A minibinder for the bacterial protein DsrE, one swap at a time

The target is the sulfur reduction protein DsrE from bacteria; the sequence shown may be one domain of it. The binder is a helical minibinder of 93 residues.

Target sequence: MSILLLINEAPSSSKTWNALRLATALIGQDQKPIIFLMNDGVFNVMKNQKPPDEIKGQSTSIKIKELVDIGAKAYYCSQCLETRGINKNLIISEISKSNLLELASIIKETSKIISM

Starting binder sequence: SQEERNRRLAVEMRRFIRRLIRLGRERGIYETKDFRLVLRMAKVALRLIERGENELFRSVVRGLVANSRRLFRKRLPGDPEAQRLLRMARRMQ

Predicted complex (target, then binder):
Amino acid sequence: MSILLLINEAPSSSKTWNALRLATALIGQDQKPIIFLMNDGVFNVMKNQKPPDEIKGQSTSIKIKELVDIGAKAYYCSQCLETRGINKNLIISEISKSNLLELASIIKETSKIISM
Amino acid sequence: SQEERNRRLAVEMRRFIRRLIRLGRERGIYETKDFRLVLRMAKVALRLIERGENELFRSVVRGLVANSRRLFRKRLPGDPEAQRLLRMARRMQ
């Protein structure tokens, strides 16, 4: 059973951080979540994020790398990246390139879909 | 203090990792995908506790326990060191 988490919002959004926290909790429940970054969610996987010391140097890209390391799968919407003028070489290598057509295939393979 | 407890958990997790690596090499399972996953989970848990992320640490350790139990049942049934490592992981939950 696979669970899909759609992340639509930038690192500044508490919804983003709650989605990453939920993904970690799902792994703790022996699940392997699929994370799909679309819309402003593509900003979460940028290289060289420099978070302020007030949040102990934590970045969304580090959290997503760690999630992939421990069994999550992560994809980004290439069209969402292009419409925002972001060069693909600025995306961390742990995240698979994808698109909305491939998202439809992922949806067919998942049992629960949570959009945040 | 919470910082002191976190330092103790980090020390214990480092010990777990060292013993896990030794076991994997000595038993010939180090290169298997399920062993590598358990090792990565332990290393991620260590980074989390070193950053003071206690709730996420507990979540990843819960996953570590589940995956370690599955690994050891499959590849090292009855192995005493595997059983000791599983007990160590459960204590850190």

The site on the target combines two stretches. One runs from Arg21 through Thr24, Ala25, Ile27 and Gly28 to Asp30 and Lys32. The other holds Ile62, Lys63, Glu66, Asp69, Ile70 and Gly71. It is a mixed surface: greasy at Ile70, acidic at Asp30, Glu66 and Asp69, basic at Arg21 and Lys63.

The binder meets it with helix 2, helix 3 and the loop between them. On helix 2, Leu37, Met41 and Val44 rest against Ile70, while Arg40, Arg47 and Arg51 face the acidic residues. In the loop, Glu53 pairs with Lys63. On helix 3, Leu56 and Ser59 lie near Thr24, Val60 meets Ile70, Arg62 sits against Gly28, and Arg70 pairs with Asp30.

Structures and outcomes here are all computed; no experiment has tested them. Each variant is compared with the parent sequence, meaning the best design so far, and a swap is carried forward only if it is predicted to improve binding.

Problem: Relative to the parent sequence, is the arginine 40 to glutamine variant a tighter or a looser binder of the target?

Solution: Looser, by a wide margin, in the prediction. On helix 2, Arg40 hydrogen-bonds to the backbone of target Asp69 and lies against that residue. Gln40 keeps the packing but not the hydrogen bond. Glutamine is also neutral, which probably suits an acidic neighbor less well. The parent sequence stays as it was.

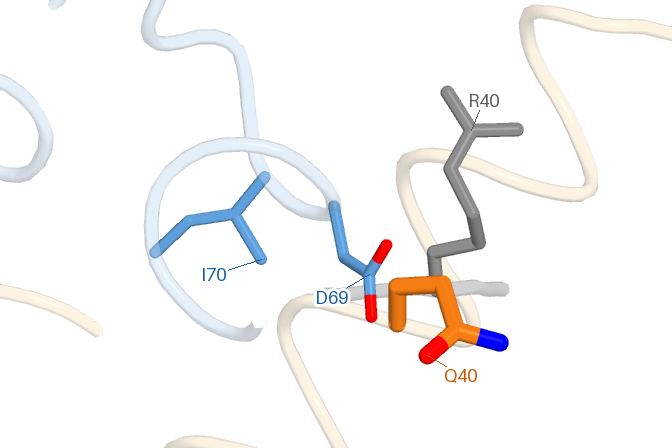
Arginine 40 to glutamine, with the old side chain gray, the new one orange, and target residues Asp69 and Ile70 blue. Throughout, dashed lines are the polar contacts of just the one model drawn; the discussion ignores those that don't recur across predictions.

Problem: Please excuse the basic question, but what does swapping serine 59 to valine do to affinity for the target?

Solution: It is predicted to reduce it greatly. Ser59, on helix 3, rests on target Thr24. With Val59 the model finds no binding arrangement it can trust, so there are no new contacts to interpret. Trading a small polar side chain for a greasy one may be part of the trouble. Serine stays.

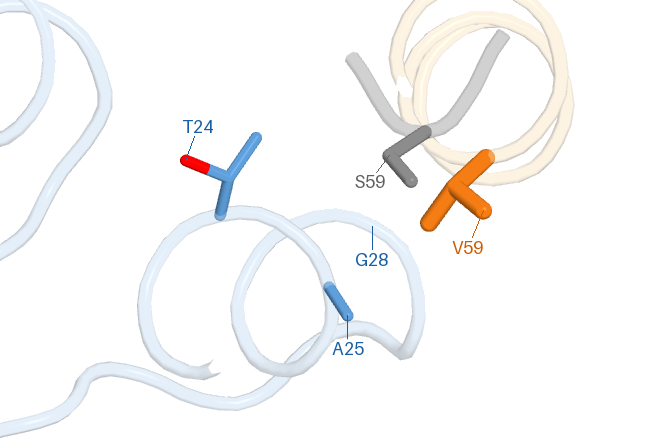
Serine 59 to valine, shown with target residues Thr24, Ala25 and Gly28.

Problem: Is the glutamate 53 to threonine variant a stronger or weaker binder than the parent sequence?

Solution: Much weaker, according to the prediction. Glu53, in the loop, forms a salt bridge with target Lys63. Thr53 has no charge to offer and makes only slight contact with that lysine; Arg40 also loses its packing on Asp69. The missing negative charge is the likely reason. Glutamate stays.

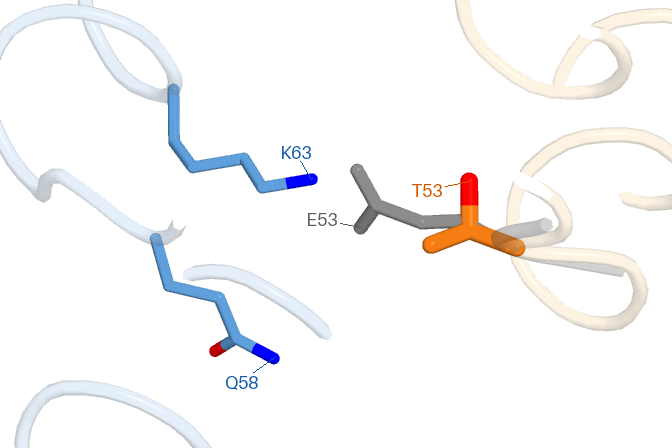
Glutamate 53 to threonine, shown with target residues Gln58 and Lys63.

Problem: Would you be so kind as to tell me whether the serine 59 to isoleucine variant binds the target more tightly or more loosely than the parent sequence does?

Solution: Far more loosely, the model expects. Ser59 touches only Thr24, whereas Ile59 reaches both Thr24 and Ala25. Elsewhere, Arg62 gives up its packing on Gly28. The bulkier side chain may disturb its surroundings more than its extra contact repays. The parent sequence is unchanged.

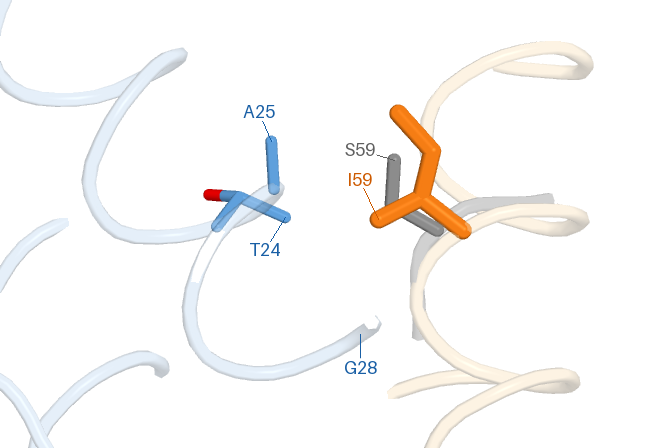
Serine 59 to isoleucine, shown with target residues Thr24, Ala25 and Gly28.

Problem: Rank serine 59 to threonine against the parent sequence: which binds the target more strongly?

Solution: The parent sequence, by a large predicted margin. Threonine keeps serine's hydroxyl and adds one methyl group, yet the model no longer settles on a reliable arrangement, and Ser59's packing on Thr24 cannot be traced. Keeping a polar group is evidently not enough here, and the contacts do not say why. Serine stays.

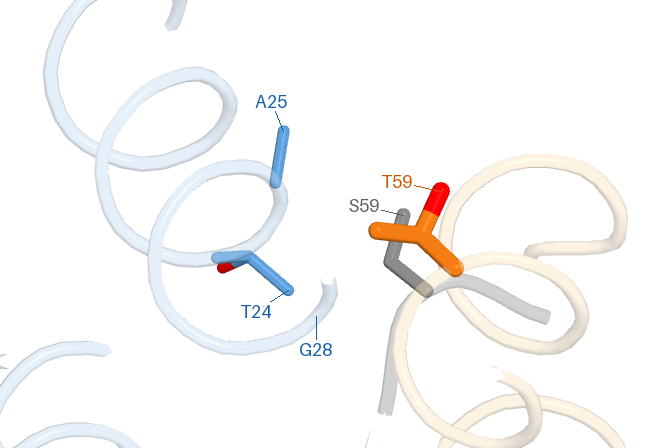
Serine 59 to threonine, shown with target residues Thr24, Ala25 and Gly28.

Problem: Relative to the parent sequence, is the valine 60 to isoleucine variant a tighter or a looser binder of the target?

Solution: Looser, the prediction says. Val60, on helix 3, packs against target Ile70; Ile60 turns up against Thr24 and Ile27 instead. Gly63 gains a backbone hydrogen bond with Gly28 and Asn67 one with Asp30, but Arg47 loses its salt bridge with Asp69 and Ser59 its packing on Thr24. The larger side chain probably shifts the fit. Valine stays.

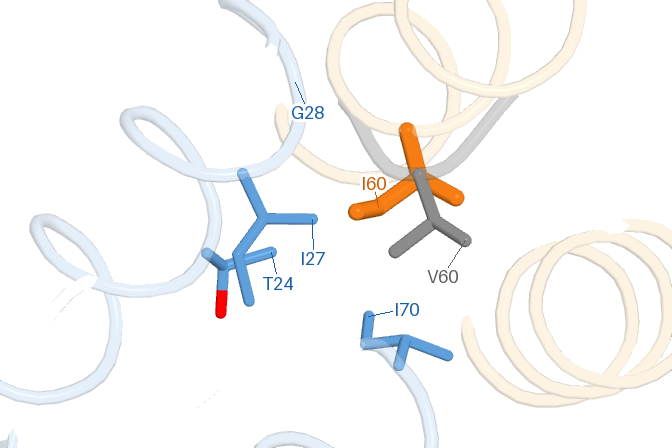
Valine 60 to isoleucine, shown with target residues Thr24, Ile27, Gly28 and Ile70.

Problem: Please excuse the basic question, but what does swapping arginine 51 to glutamine do to affinity for the target?

Solution: It lowers it sharply, by prediction. Arg51, near the end of helix 2, forms a salt bridge with target Glu66 despite sitting close to the like-charged Lys63. Neutral Gln51 loses that bridge and only grazes Lys63. The salt bridges from Arg47 to Asp69 and from Glu53 to Lys63 also go, while a few new contacts form nearby. Losing the positive charge plausibly hurts. Arginine stays.

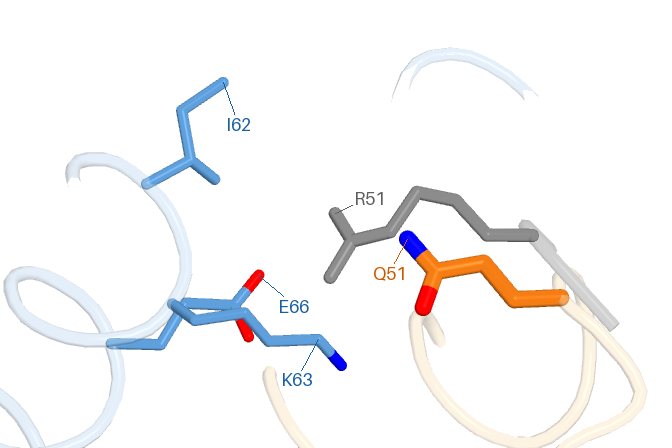
Arginine 51 to glutamine, shown with target residues Ile62, Lys63 and Glu66.

Problem: Is the arginine 70 to glutamate variant a stronger or weaker binder than the parent sequence?

Solution: Much weaker, in the model's estimate. Arg70, on helix 3, forms a salt bridge with target Asp30. Glutamate would set negative against negative, which probably repels, and the model offers no dependable placement for the variant. Arginine stays.

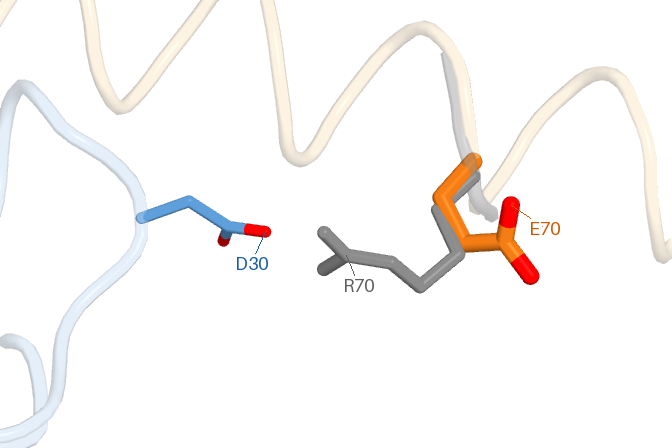
Arginine 70 to glutamate, shown with target residue Asp30.

Problem: Would you be so kind as to tell me whether the arginine 70 to phenylalanine variant binds the target more tightly or more loosely than the parent sequence does?

Solution: Far more loosely, it is predicted. Phe70 is large and aromatic but uncharged, so it cannot replace the salt bridge to Asp30. Again no trustworthy arrangement emerges. An acidic partner likely calls for charge rather than bulk. The parent sequence is unchanged.

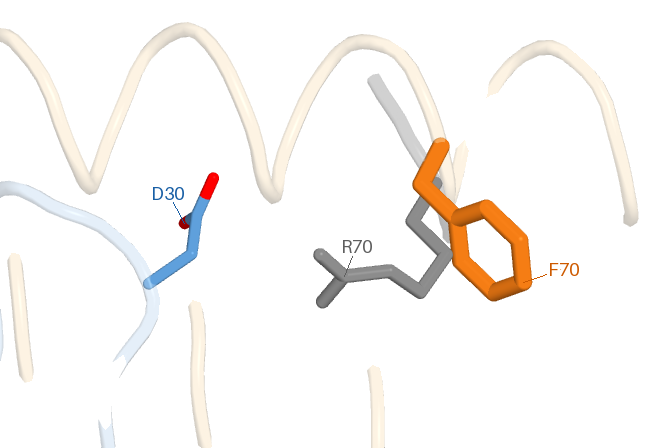
Arginine 70 to phenylalanine, shown with target residue Asp30.

Problem: Rank leucine 37 to aspartate against the parent sequence: which binds the target more strongly?

Solution: The parent sequence, by a large margin in the prediction. Leu37, on helix 2, packs on target Ile70, one greasy side chain against another. Asp37 is charged and a poor match for that neighbor, which may be why the model cannot place the variant with confidence. Leucine stays.

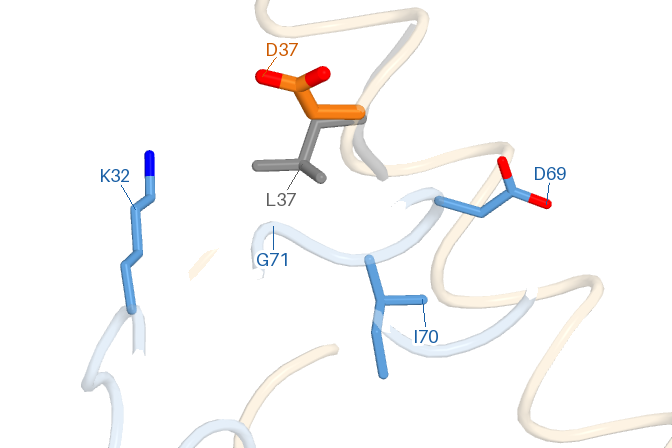
Leucine 37 to aspartate, shown with target residues Lys32, Asp69, Ile70 and Gly71.

Problem: Relative to the parent sequence, is the leucine 56 to threonine variant a tighter or a looser binder of the target?

Solution: Tighter, the model predicts. Leu56, at the start of helix 3, packs on target Arg21 and Thr24. Thr56 keeps only the contact with Thr24, so the gain does not come from more contacts. A smaller, polar side chain may simply suit these polar neighbors better. Threonine 56 is carried forward into the parent sequence.

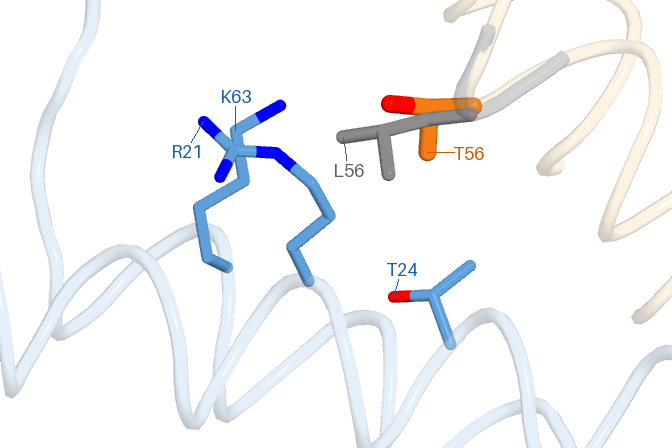
Leucine 56 to threonine, shown with target residues Arg21, Thr24 and Lys63.

Problem: Please excuse the basic question, but what does swapping arginine 70 to leucine do to affinity for the target?

Solution: It is expected to cut it severely. The salt bridge with Asp30 disappears, Leu70 finds no lasting partner on the target, and nearby Ala66 loses its own packing on Asp30. A greasy side chain has little to offer an acidic residue. Arginine stays.

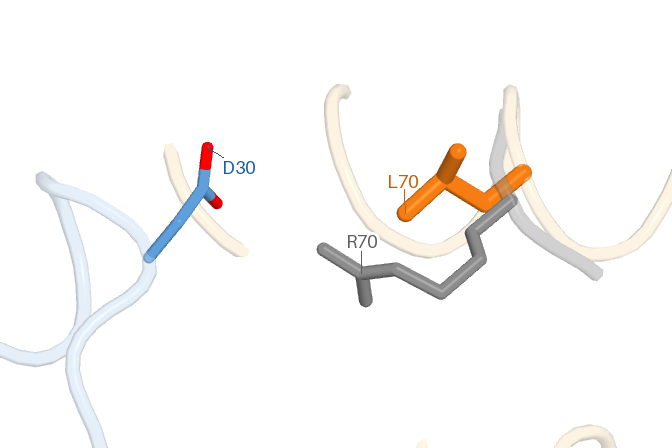
Arginine 70 to leucine, shown with target residue Asp30.

Problem: Is the serine 59 to asparagine variant a stronger or weaker binder than the parent sequence?

Solution: Stronger, by prediction. Ser59 packs on Thr24 alone, while Asn59 packs on both Thr24 and Ala25. Asparagine is larger than serine but still polar, a combination that may suit this spot. Asparagine 59 joins threonine 56 in the parent sequence.

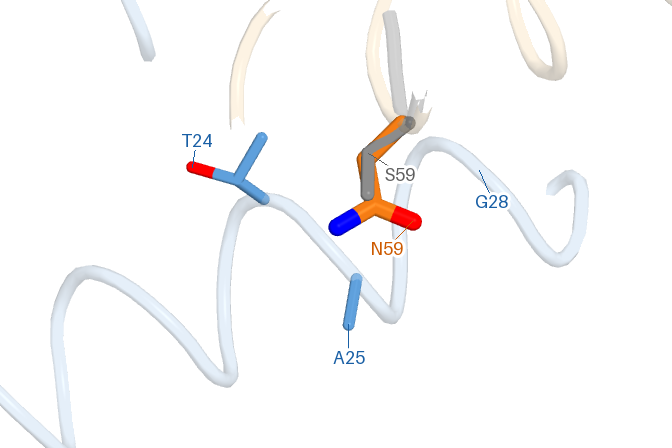
Serine 59 to asparagine, shown with target residues Thr24, Ala25 and Gly28.

Problem: Would you be so kind as to tell me whether the valine 60 to phenylalanine variant binds the target more tightly or more loosely than the parent sequence does?

Solution: Much more loosely, in the prediction. Phe60 holds on to Ile70 and adds Thr24 and Ile27, and hydrogen bonds appear from Gly63 to Gly28 and from Asn67 to Asp30. Against that, Arg47 loses its bridge to Asp69, Glu53 its bridge to Lys63, and Asn59 its packing on Thr24. The aromatic ring is probably too big for this position. Valine stays.

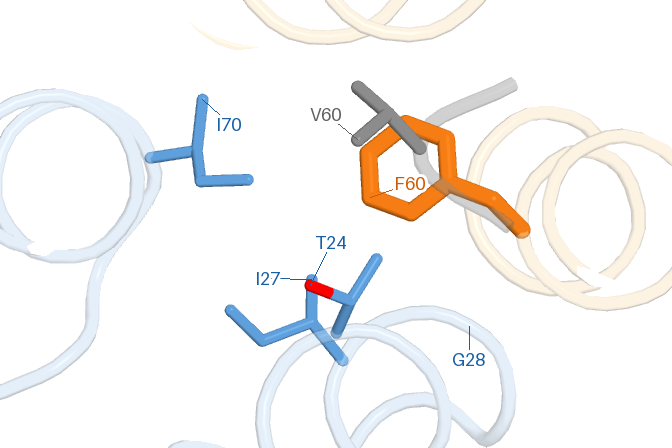
Valine 60 to phenylalanine, shown with target residues Thr24, Ile27, Gly28 and Ile70.

Problem: Rank arginine 40 to lysine against the parent sequence: which binds the target more strongly?

Solution: Neither; they are predicted to be about equal. Lys40 still packs on Asp69 but lacks arginine's hydrogen bond to that residue's backbone. Because lysine keeps the positive charge that glutamine lacked, charge may matter more here than that one bond. With no gain, arginine stays.

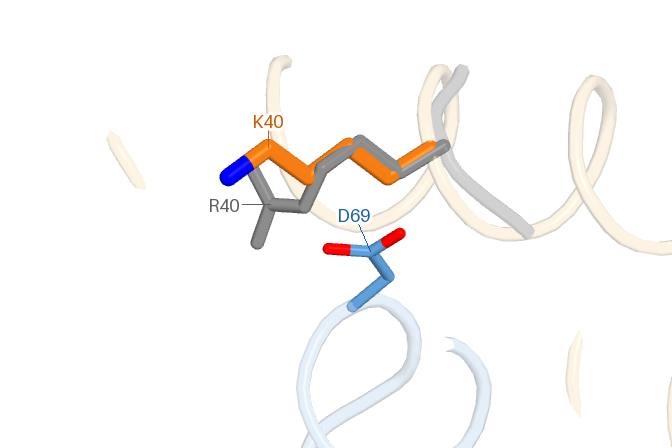
Arginine 40 to lysine, shown with target residue Asp69.

Problem: Relative to the parent sequence, is the threonine 56 to aspartate variant a tighter or a looser binder of the target?

Solution: Tighter, according to the model. Asp56 keeps threonine's packing on Thr24 and adds a salt bridge with target Lys63. The new negative charge beside a basic residue is the likely source of the gain. Aspartate 56 replaces threonine in the parent sequence, alongside asparagine 59.

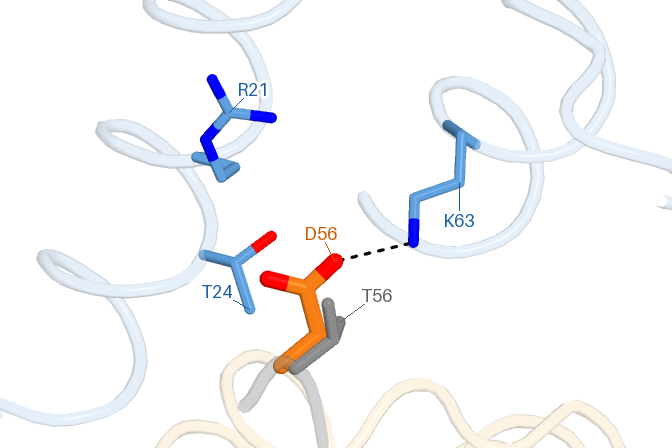
Threonine 56 to aspartate, shown with target residues Arg21, Thr24 and Lys63.

Problem: Please excuse the basic question, but what does swapping alanine 66 to leucine do to affinity for the target?

Solution: It leaves it about where it was, by prediction. Ala66, on helix 3, packs on target Asp30, and so does Leu66. The added greasy bulk brings no new partner, which fits the flat result. Alanine stays.

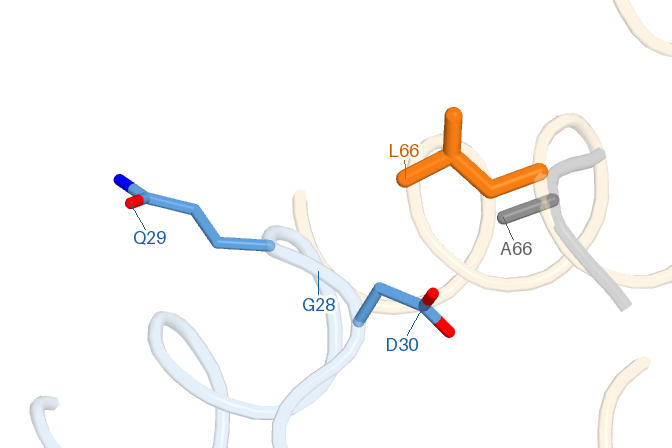
Alanine 66 to leucine, shown with target residues Gly28, Gln29 and Asp30.

Problem: Is the arginine 47 to glutamate variant a stronger or weaker binder than the parent sequence?

Solution: Neither; the two are predicted to be about on par. That is surprising, since Arg47, on helix 2, forms salt bridges with target Glu66 and Asp69, and Glu47 instead places a like charge near Glu66. The contacts alone would suggest a loss, and they do not explain why none is predicted. Arginine stays.

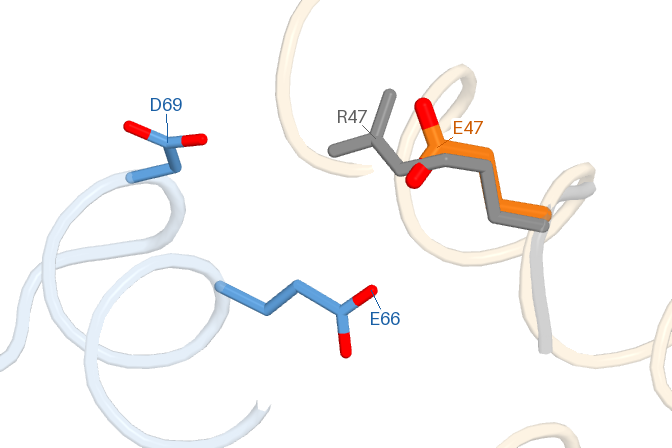
Arginine 47 to glutamate, shown with target residues Glu66 and Asp69.

Problem: Would you be so kind as to tell me whether the glutamate 55 to alanine variant binds the target more tightly or more loosely than the parent sequence does?

Solution: Neither; it is expected to bind about as well. Glu55, on helix 3, only brushes target Arg21, and Ala55 has no lasting contact at all. So little was there to lose that the level result is unsurprising. Glutamate stays.

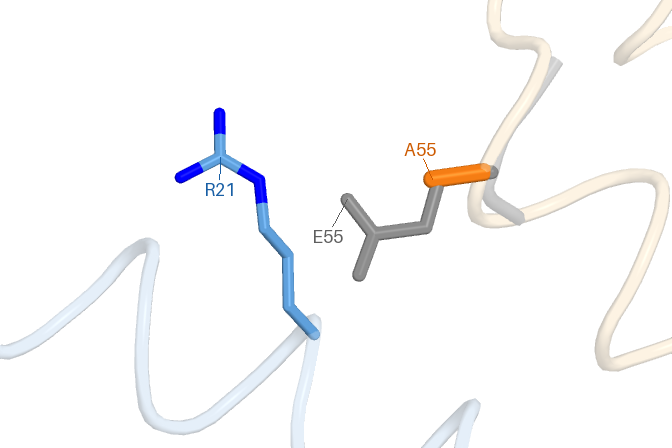
Glutamate 55 to alanine, shown with target residue Arg21.

The best design overall is therefore the starting binder with aspartate at 56 and asparagine at 59. It is predicted to bind far more strongly than the start, and the model is confident of its interface.

Final binder sequence: SQEERNRRLAVEMRRFIRRLIRLGRERGIYETKDFRLVLRMAKVALRLIERGENEDFRNVVRGLVANSRRLFRKRLPGDPEAQRLLRMARRMQ

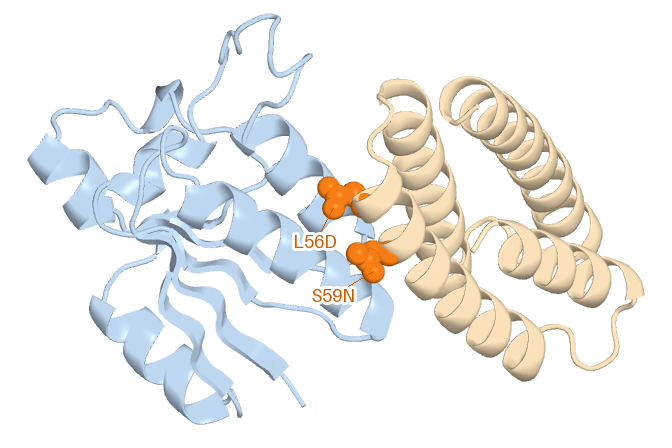
The whole final complex, with the target pale blue, the binder pale orange, and the side chains that differ from the start as orange spheres.

What does this target want from a binder? The predictions favor matching each patch in kind. Near Asp30, position 70 should stay arginine: glutamate, phenylalanine and leucine all fare far worse. Near Asp69, position 40 seems to need a positive charge, since lysine holds level and glutamine does not. Position 51 favors arginine, facing Glu66, over neutral glutamine. Around Lys63, negative charge is favored, with glutamate at 53 and aspartate at 56.

Against Ile70, keep leucine at 37 rather than a charged residue, and valine at 60, where both larger side chains lose ground despite making new contacts. Beside Thr24 and Ala25, position 59 favors asparagine, then serine; valine, isoleucine and threonine are all predicted to be much worse, so neither size nor polarity alone settles the choice.

Positions 47, 55 and 66 look more tolerant, though each rests on a single swap. The tolerance at 47 is a useful caution: a salt bridge seen in a model is not always one the predicted affinity depends on. Avoid, above all, removing the charges at 51, 53 and 70, and avoid judging a swap by how many contacts it adds.